Substitutions in a minibinder against a RelE/ParE family toxin

The target is a type II toxin-antitoxin system RelE/ParE family toxin.

Target sequence: MSPKRGDRVTVPPPDDEWDVRFGTSEAVRGWEELCRLALSNTRRCLEALRSEPRSRSNHERQHRLRGDLATHQHNGRNLEQWEYEVTSGGRVRYVINDDDRTIWIVYASPRHPKDTDR

Starting binder sequence: NKDNKDEAEIFSDLLLLIGEKAKKEGLSEEEIIEVHEEAYEQDSVGDLIAFFFKVFPPIPEDIKSVIDILQ

A model of the two together, with the target as the first chain:
């Protein structure tokens, strides 16, 4: 898609990075709250998703979900779902689309460690 | 019971706890990967908890963490 006048200047992702996008409005709101509460950790999350969304060396932070959460439907497709721990209570869930090399953030919440409840 | 954690969420939180414990105990990066991969393959929350305390003998702090995750 070609840029238009008024758009932010961007570049396409390099070949060795994933394109990270919001998949739901709820994820947008939760991500913005995470940015306000824990910007540095949230930035590390974004960098991890861009570079190693399937990392197997960052197990205290991210892993593929299992059971009922192992996949999540996005635009009519069941994609594998992963979770990243941004803070002790804060979570980001994302799905991986290999076809277009895109990571969709489908859930984000800045929950606190104490009294975490959905 | 809409607000209760389901088993998949509990399993995920336990995996994160195990990874954090392995790092805190000073396991090498390769050891942490091996512990996580074996933990990931456990058949249930109960089996995962048993595995956790087999690898890291239980201390009160860790028992409390597991109980908090289960609630």
């Amino acid at each position: 898609m070609s840029p238009k006048r008024g758009d932010r200047v961007t570049v396409p992702p390099p070949d060795d990075e994933w394109d990270v996008r919001f998949g739901t409005s709820e994820a947008v709101r939760g991500w913005e709250e995470l940015c306000r509460l824990a910007l540095s950790n949230t930035r590390r999350c974004l960098e991890a998703l861009r570079s190693e969304p399937r990392s197997r060396s960052n197990h205290e932070r991210q892993h593929r979900l299992r059971g009922d959460l192992a996949t999540h439907q996005h635009n009519g497709r069941n994609l594998e779902q992963w979770e990243y721990e941004v803070t002790s209570g804060g979570r980001v869930r994302y799905v991986i689309n290999d076809d277009d090399r895109t990571i969709w953030i489908v859930y984000a919440s800045p929950r606190h460690p104490k009294d975490t409840d959905r | 019971n809409k607000d209760n954690k389901d088993e998949a969420e509990i399993f995920s939180d336990l995996l994160l706890l195990i990874g954090e414990k392995a790092k805190k105990e000073g396991l090498s990066e390769e050891e942490i990967i091996e512990v996580h991969e074996e933990a990931y393959e456990q058949d249930s929350v109960g089996d995962l908890i048993a595995f956790f305390f087999k690898v890291f003998p239980p201390i009160p702090e860790d028992i409390k963490s597991v109980i908090d995750i289960l609630q």

Nothing here is measured in a lab: every structure and every outcome is a computer prediction.

1. Problem: Is predicted binding better, worse or tied when the starting binder takes the substitution Glu20 to Lys? Solution: Far better. Glu20 only grazes the target's Glu60, whereas Lys20 rests against it and forms a salt bridge with target Glu85. A positive charge likely suits these acidic neighbours, outweighing its closeness to target Arg61 and a lost hydrogen bond from binder His36 to target His59. Lys20 is carried forward.

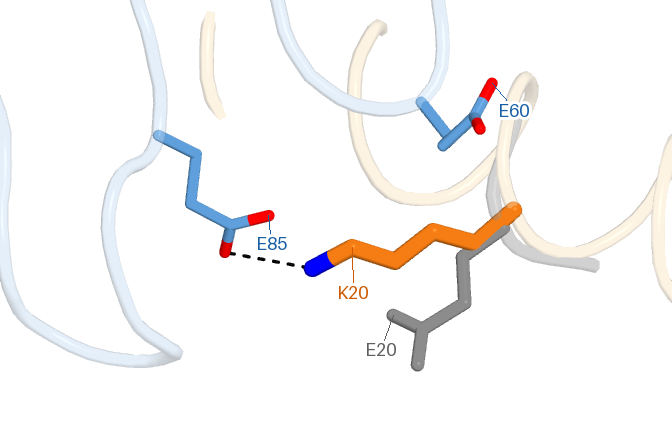
Glu20 to Lys, with the old side chain gray, the new one orange, and target Glu60 and Glu85 blue. These views use one predicted model apiece and draw its polar contacts as dashes; the discussion ignores those that don't recur across predictions.

2. Problem: What is the predicted effect on binding of Ser12 to Thr with His36 to Met? Solution: Strongly negative. Binder Ser12 hydrogen-bonds to target His63 and Glu83; Thr12 loses both bonds and leans on target Leu65. Met36 keeps the histidine's contact with target His59 but not with His63. Either substitution could be responsible, and neither is kept.

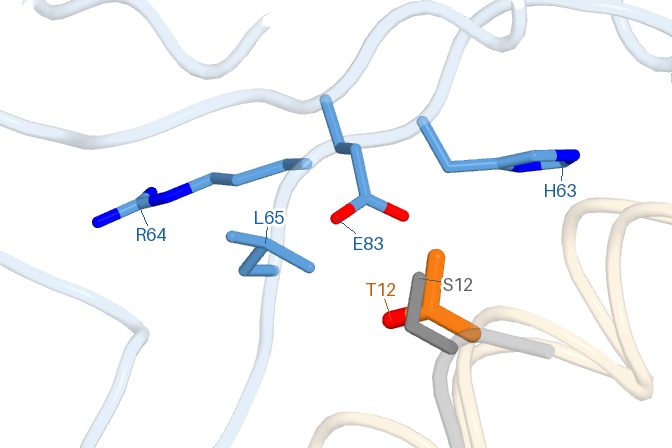
Ser12 to Thr, with target His63, Arg64, Leu65 and Glu83.

3. Problem: What is the net effect on modelled binding when the best design so far takes Leu15 to Phe? Solution: A large net loss. Both side chains touch target His63, but with Phe15 present, binder His36 loses its own contact with that residue. The bulkier ring may disturb a close fit. Leu15 stays.

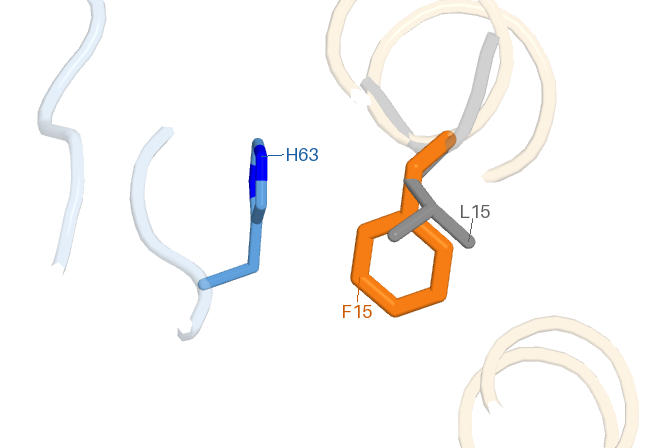
Leu15 to Phe, with target His63.

4. Problem: True or false: compared with the best design so far, Asp6 to Arg changes predicted binding very little. Solution: False; it improves. Neither residue holds a steady contact with the target in this comparison, so the contacts do not explain the gain. Arg6 is carried forward alongside Lys20.

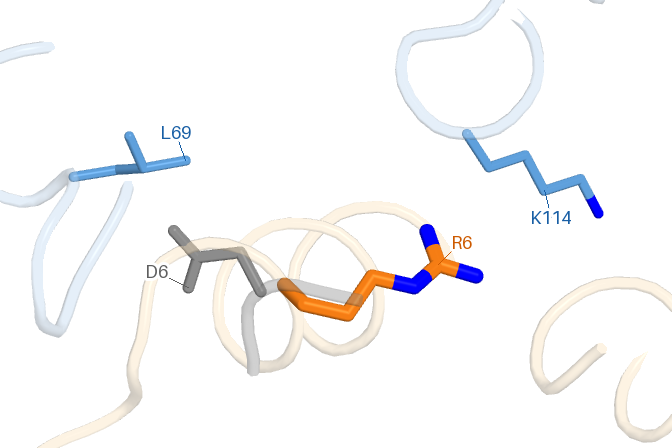
Asp6 to Arg, with target Leu69 and Lys114.

5. Problem: Is the candidate with Asp3 to Trp and Tyr40 to Trp predicted to be better, worse or tied? Solution: About tied. Trp3 trades a salt bridge with target Arg66 for packing against Arg66 and Gly67. Trp40, like the tyrosine, lies against target Arg64 and Arg66, but hydrogen-bonds to the backbone of Arg64 instead of Leu65. The substitutions may each be neutral or may cancel out. Neither is kept.

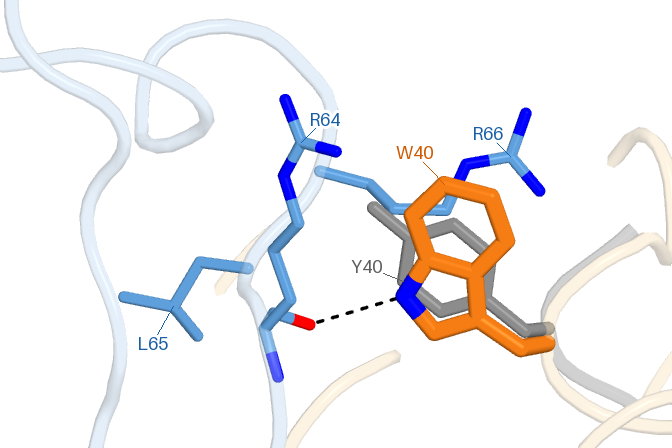
Tyr40 to Trp, with target Arg64, Leu65 and Arg66.

6. Problem: What is the expected effect on binding of Asn1 to Trp with Asp3 to Tyr? Solution: Negative. Binder position 1 only brushes the target either way. Tyr3 keeps the backbone hydrogen bond to target Asp68 but gives up the aspartate's salt bridge with target Arg66. That loss may contribute, although the previous candidate loses the same bridge and ties. Both substitutions are dropped.

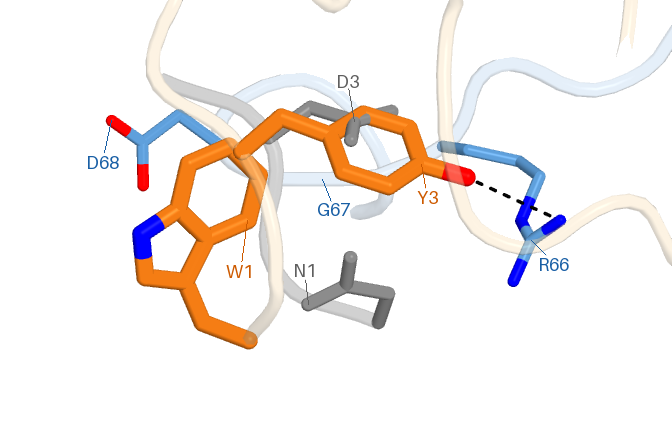
Asp3 to Tyr and Asn1 to Trp, with target Arg66, Gly67 and Asp68.

7. Problem: What net change in binding is predicted for Lys5 to His with Lys23 to His? Solution: A net loss. His5 still touches target Leu69 and adds target Asp68, while His23 replaces a salt bridge to target Glu60 with a hydrogen bond. Histidine is mostly uncharged, so weaker attraction is plausible, but the two effects cannot be separated. Both lysines stay.

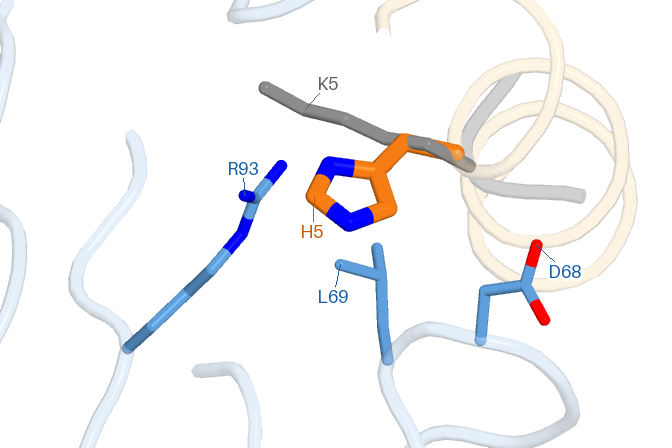
Lys5 to His, with target Asp68, Leu69 and Arg93.

8. Problem: True or false: Ala8 to Tyr makes little difference to computed binding. Solution: False; it deteriorates sharply. Ala8, in the binder's first helix, sits against target Leu69, and Tyr8 spreads along the target loop from Arg66 to Leu69. More contact is no help here, perhaps because the loop leaves comfortable room only for a small side chain. Ala8 stays.

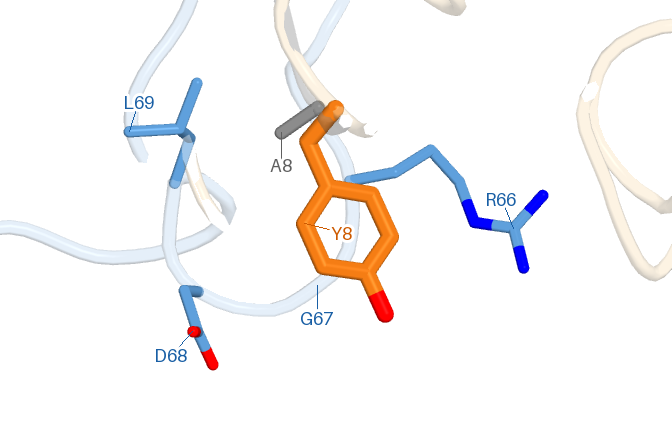
Ala8 to Tyr, with target Arg66, Gly67, Asp68 and Leu69.

9. Problem: Better, worse or tied: how does predicted binding compare after Ile32 to Arg and Glu41 to Arg? Solution: Better. Both sit in the binder's second helix. Ile32 has no lasting target contact and Arg32 only skims target Ser57, while position 41 grazes target Arg66 before and after. Such faint contacts neither explain the gain nor assign the credit. Both arginines join the best design so far.

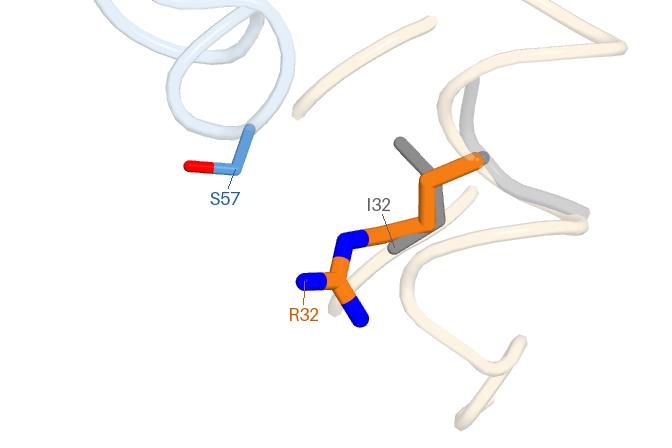
Ile32 to Arg, with target Ser57.

10. Problem: What is the effect of Glu9 to Trp on modelled binding? Solution: Strongly negative. Binder Glu9 forms a salt bridge with target Arg93 and touches Pro113. Trp9 contacts both, plus target Leu65, Leu69 and Glu83, but has no charge to pair with the arginine. The added surface apparently cannot replace the bridge, or its bulk fits poorly. Glu9 stays.

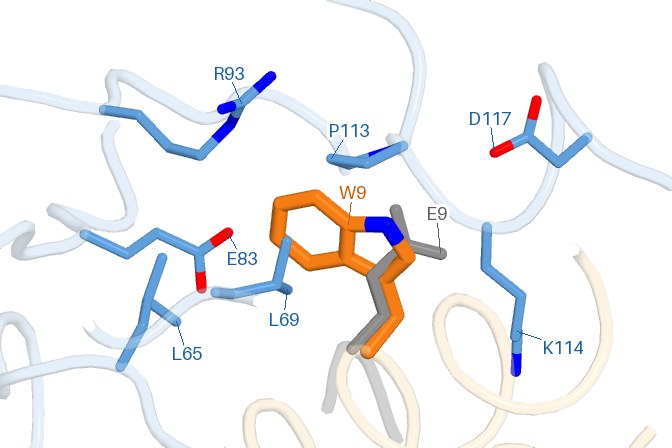
Glu9 to Trp, with target residues including Leu65, Leu69, Glu83, Arg93 and Pro113.

11. Problem: What net effect on binding is expected when the best design so far takes Leu16 to Arg? Solution: A large net loss. Leu16 nestles against target Arg61, His63 and Glu85. Arg16 gains a salt bridge with target Glu83, but leaves Arg61 and His63 and approaches the target's positive Arg91. Lost packing and repulsion probably outweigh the new bridge. Leu16 stays.

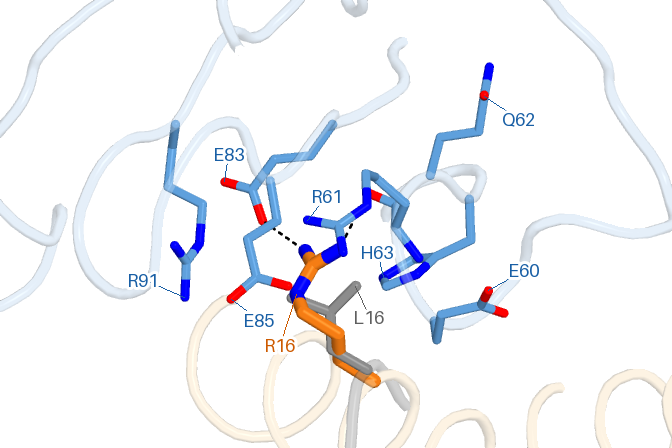
Leu16 to Arg, with target residues including Arg61, His63, Glu83, Glu85 and Arg91.

12. Problem: True or false: Leu16 to Met with His36 to Phe leaves predicted binding nearly unchanged. Solution: False; it deteriorates. Met16 keeps target His63 and Glu85 but exchanges Arg61 for Glu83. Phe36 touches target His59 and His63 as the histidine does, and binder Tyr40 loses its packing against target Arg64. Exact shape may matter here, though neither substitution can be blamed alone. Neither is kept.

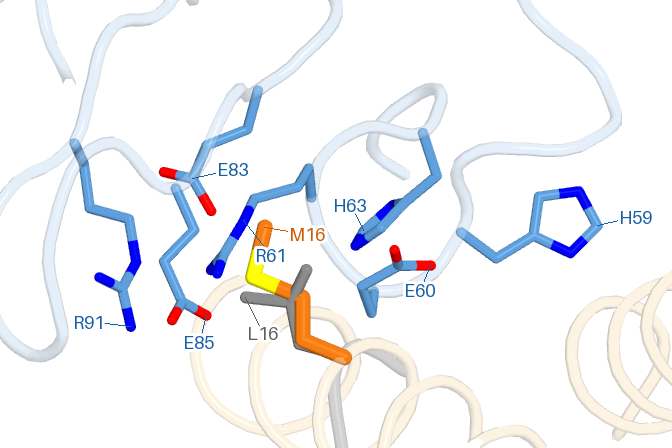
Leu16 to Met, with target residues including Arg61, His63, Glu83 and Glu85.

13. Problem: Is modelled binding better, worse or tied for the candidate with Lys20 to Glu and Glu29 to Asp? Solution: Far worse. Glu20 forfeits the salt bridge with target Glu85, and the shorter Asp29 loses contact with target Ser57. Candidate 1 isolates the opposite change at position 20, which suggests that the charge reversal accounts for much of the loss. Both substitutions are dropped.

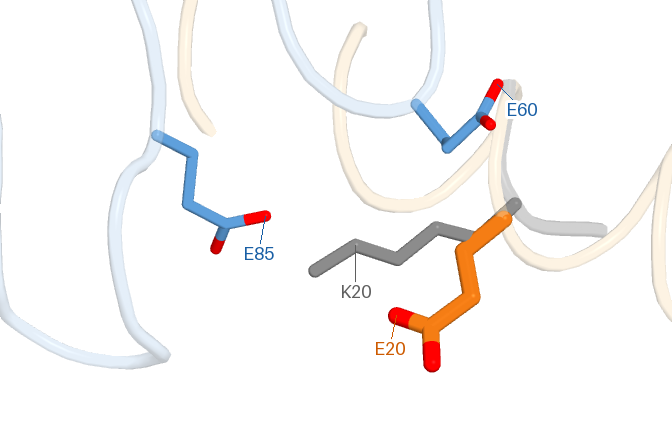
Lys20 to Glu, with target Glu60 and Glu85.

14. Problem: What is the computed effect on binding of Ser12 to Thr with Ile33 to Glu? Solution: Strongly negative. Glu33 turns a packing contact with target Arg56 into a salt bridge, but Thr12 again loses the hydrogen bonds to target His63 and Glu83. Both candidates containing Thr12 fare badly, which casts suspicion on its extra methyl group, although it is never tested alone. Neither substitution is kept.

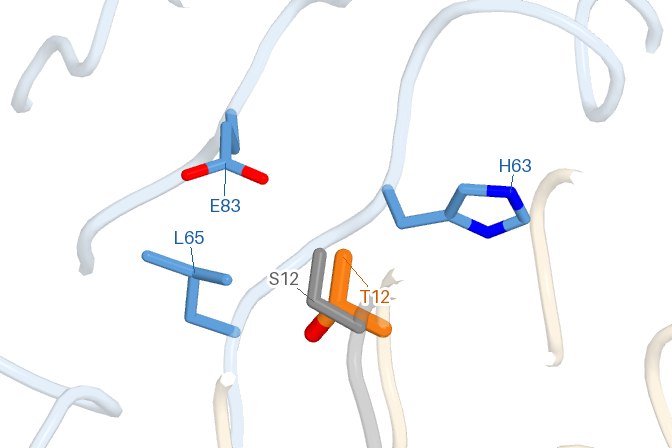
Ser12 to Thr, with target His63, Leu65 and Glu83.

15. Problem: What is the net effect of Leu15 to His on predicted binding? Solution: A net loss. His15 stays against target His63 and adds a hydrogen bond to target Arg66. However, His63 loses a backbone hydrogen bond with binder Ser12 and its contact with binder His36. As with phenylalanine, a ring here seems to unsettle its neighbours, though at less cost. Leu15 stays.

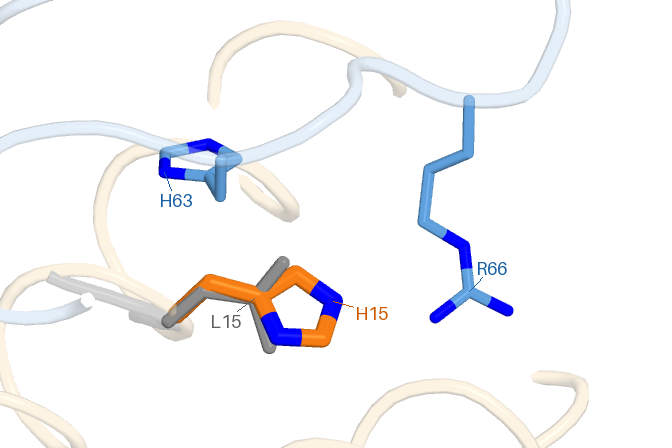
Leu15 to His, with target His63 and Arg66.

16. Problem: True or false: Leu15 to Val has little effect on expected binding. Solution: False; it deteriorates greatly. Val15 still touches target His63, but binder Tyr40 no longer rests against target Arg64. Since a smaller side chain and two rings all do worse, this position appears to depend on leucine's particular shape as well as its hydrophobicity. Leu15 stays.

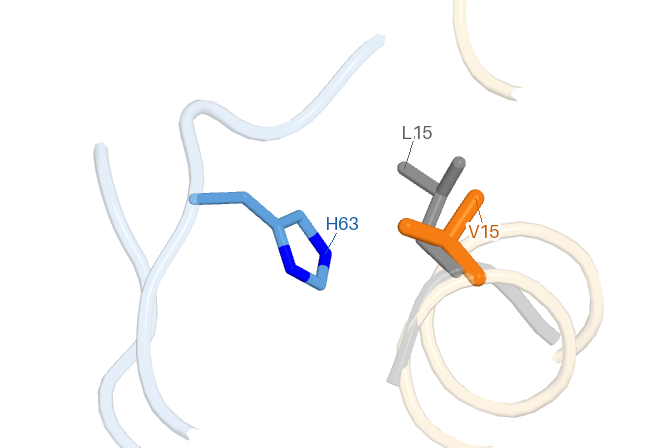
Leu15 to Val, with target His63.

17. Problem: Does Tyr40 to Glu leave predicted binding better, worse or tied? Solution: Far worse. Binder Tyr40 lies against target Arg64 and Arg66 and hydrogen-bonds to the backbone of Leu65. Glu40 retains only a backbone hydrogen bond with Arg66 and forms no salt bridge. These arginines seem to favor a broad aromatic surface here over an opposite charge, consistent with the tie for the candidate containing Trp40. Tyr40 stays.

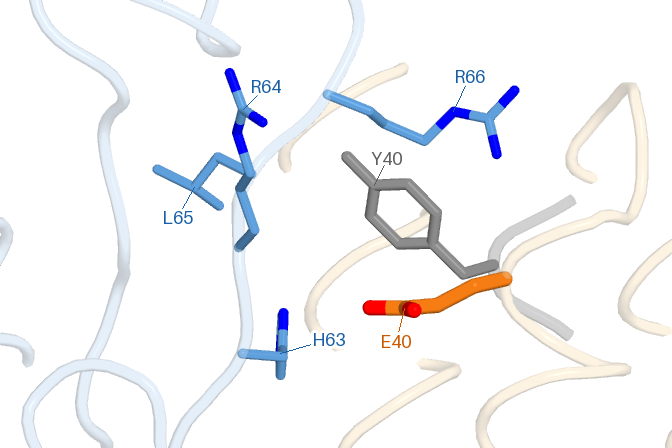
Tyr40 to Glu, with target His63, Arg64, Leu65 and Arg66.

18. Problem: What is the modelled effect on binding of Ser12 to Gln? Solution: Strongly negative. Gln12 still hydrogen-bonds to target His63 and Glu83, and presses against both and Leu65. Yet the backbone hydrogen bond with His63 disappears, as does binder Glu9's contact with target Pro113. The site probably needs a very small side chain as well as a polar one. Ser12 stays.

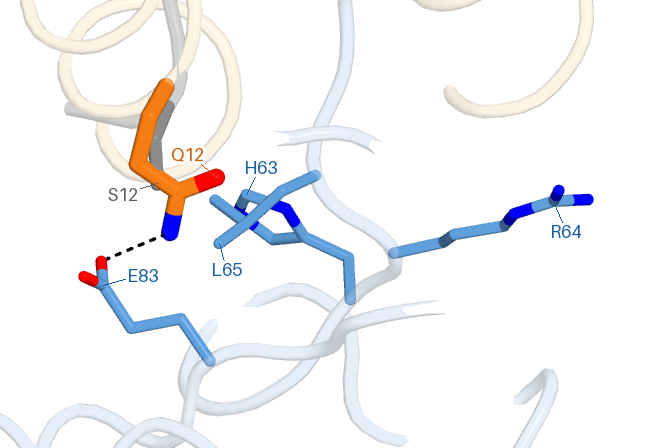
Ser12 to Gln, with target His63, Arg64, Leu65 and Glu83.

The best design overall is candidate 9, which carries Glu20 to Lys, Asp6 to Arg, Ile32 to Arg and Glu41 to Arg. It is predicted to bind far better than the start, and its interface is modelled with confidence.

Final binder sequence: NKDNKREAEIFSDLLLLIGKKAKKEGLSEEERIEVHEEAYRQDSVGDLIAFFFKVFPPIPEDIKSVIDILQ

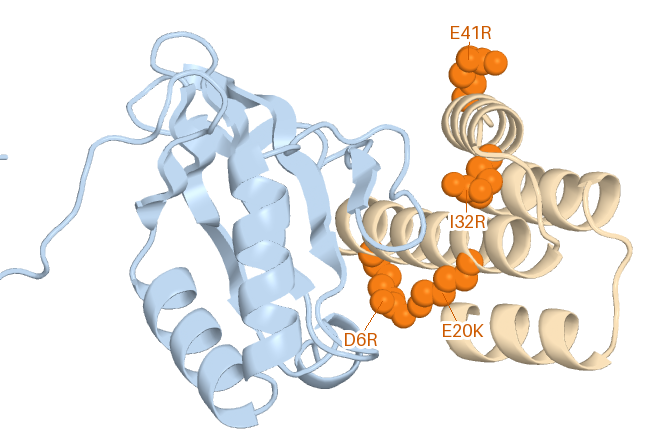
The whole final complex, with the target pale blue, the binder pale orange and the side chains that differ from the start as orange spheres.

For this target, the predictions favor a binder whose first helix fits closely around target His63 and the loop that follows: a small Ala8, a small hydrogen-bonding Ser12, and leucines at 15 and 16. Matched charges flank this core, with binder Glu9 meeting target Arg93, binder Lys20 meeting target Glu85 and, on less direct evidence, binder Lys23 meeting target Glu60. On the second helix, they favor an aromatic residue at 40 against target Arg64 and Arg66. Arginine is also favored at binder position 6, which touches target Lys114 in the final model, and at 32 and 41 taken together, although the reasons are unclear.

The predictions argue against enlarging binder positions 8 or 12, reshaping Leu15, placing arginine at 16, or putting an acid at 20 or 40. They also disfavor trading Glu9's salt bridge for bulk, even when the larger side chain touches more of the target.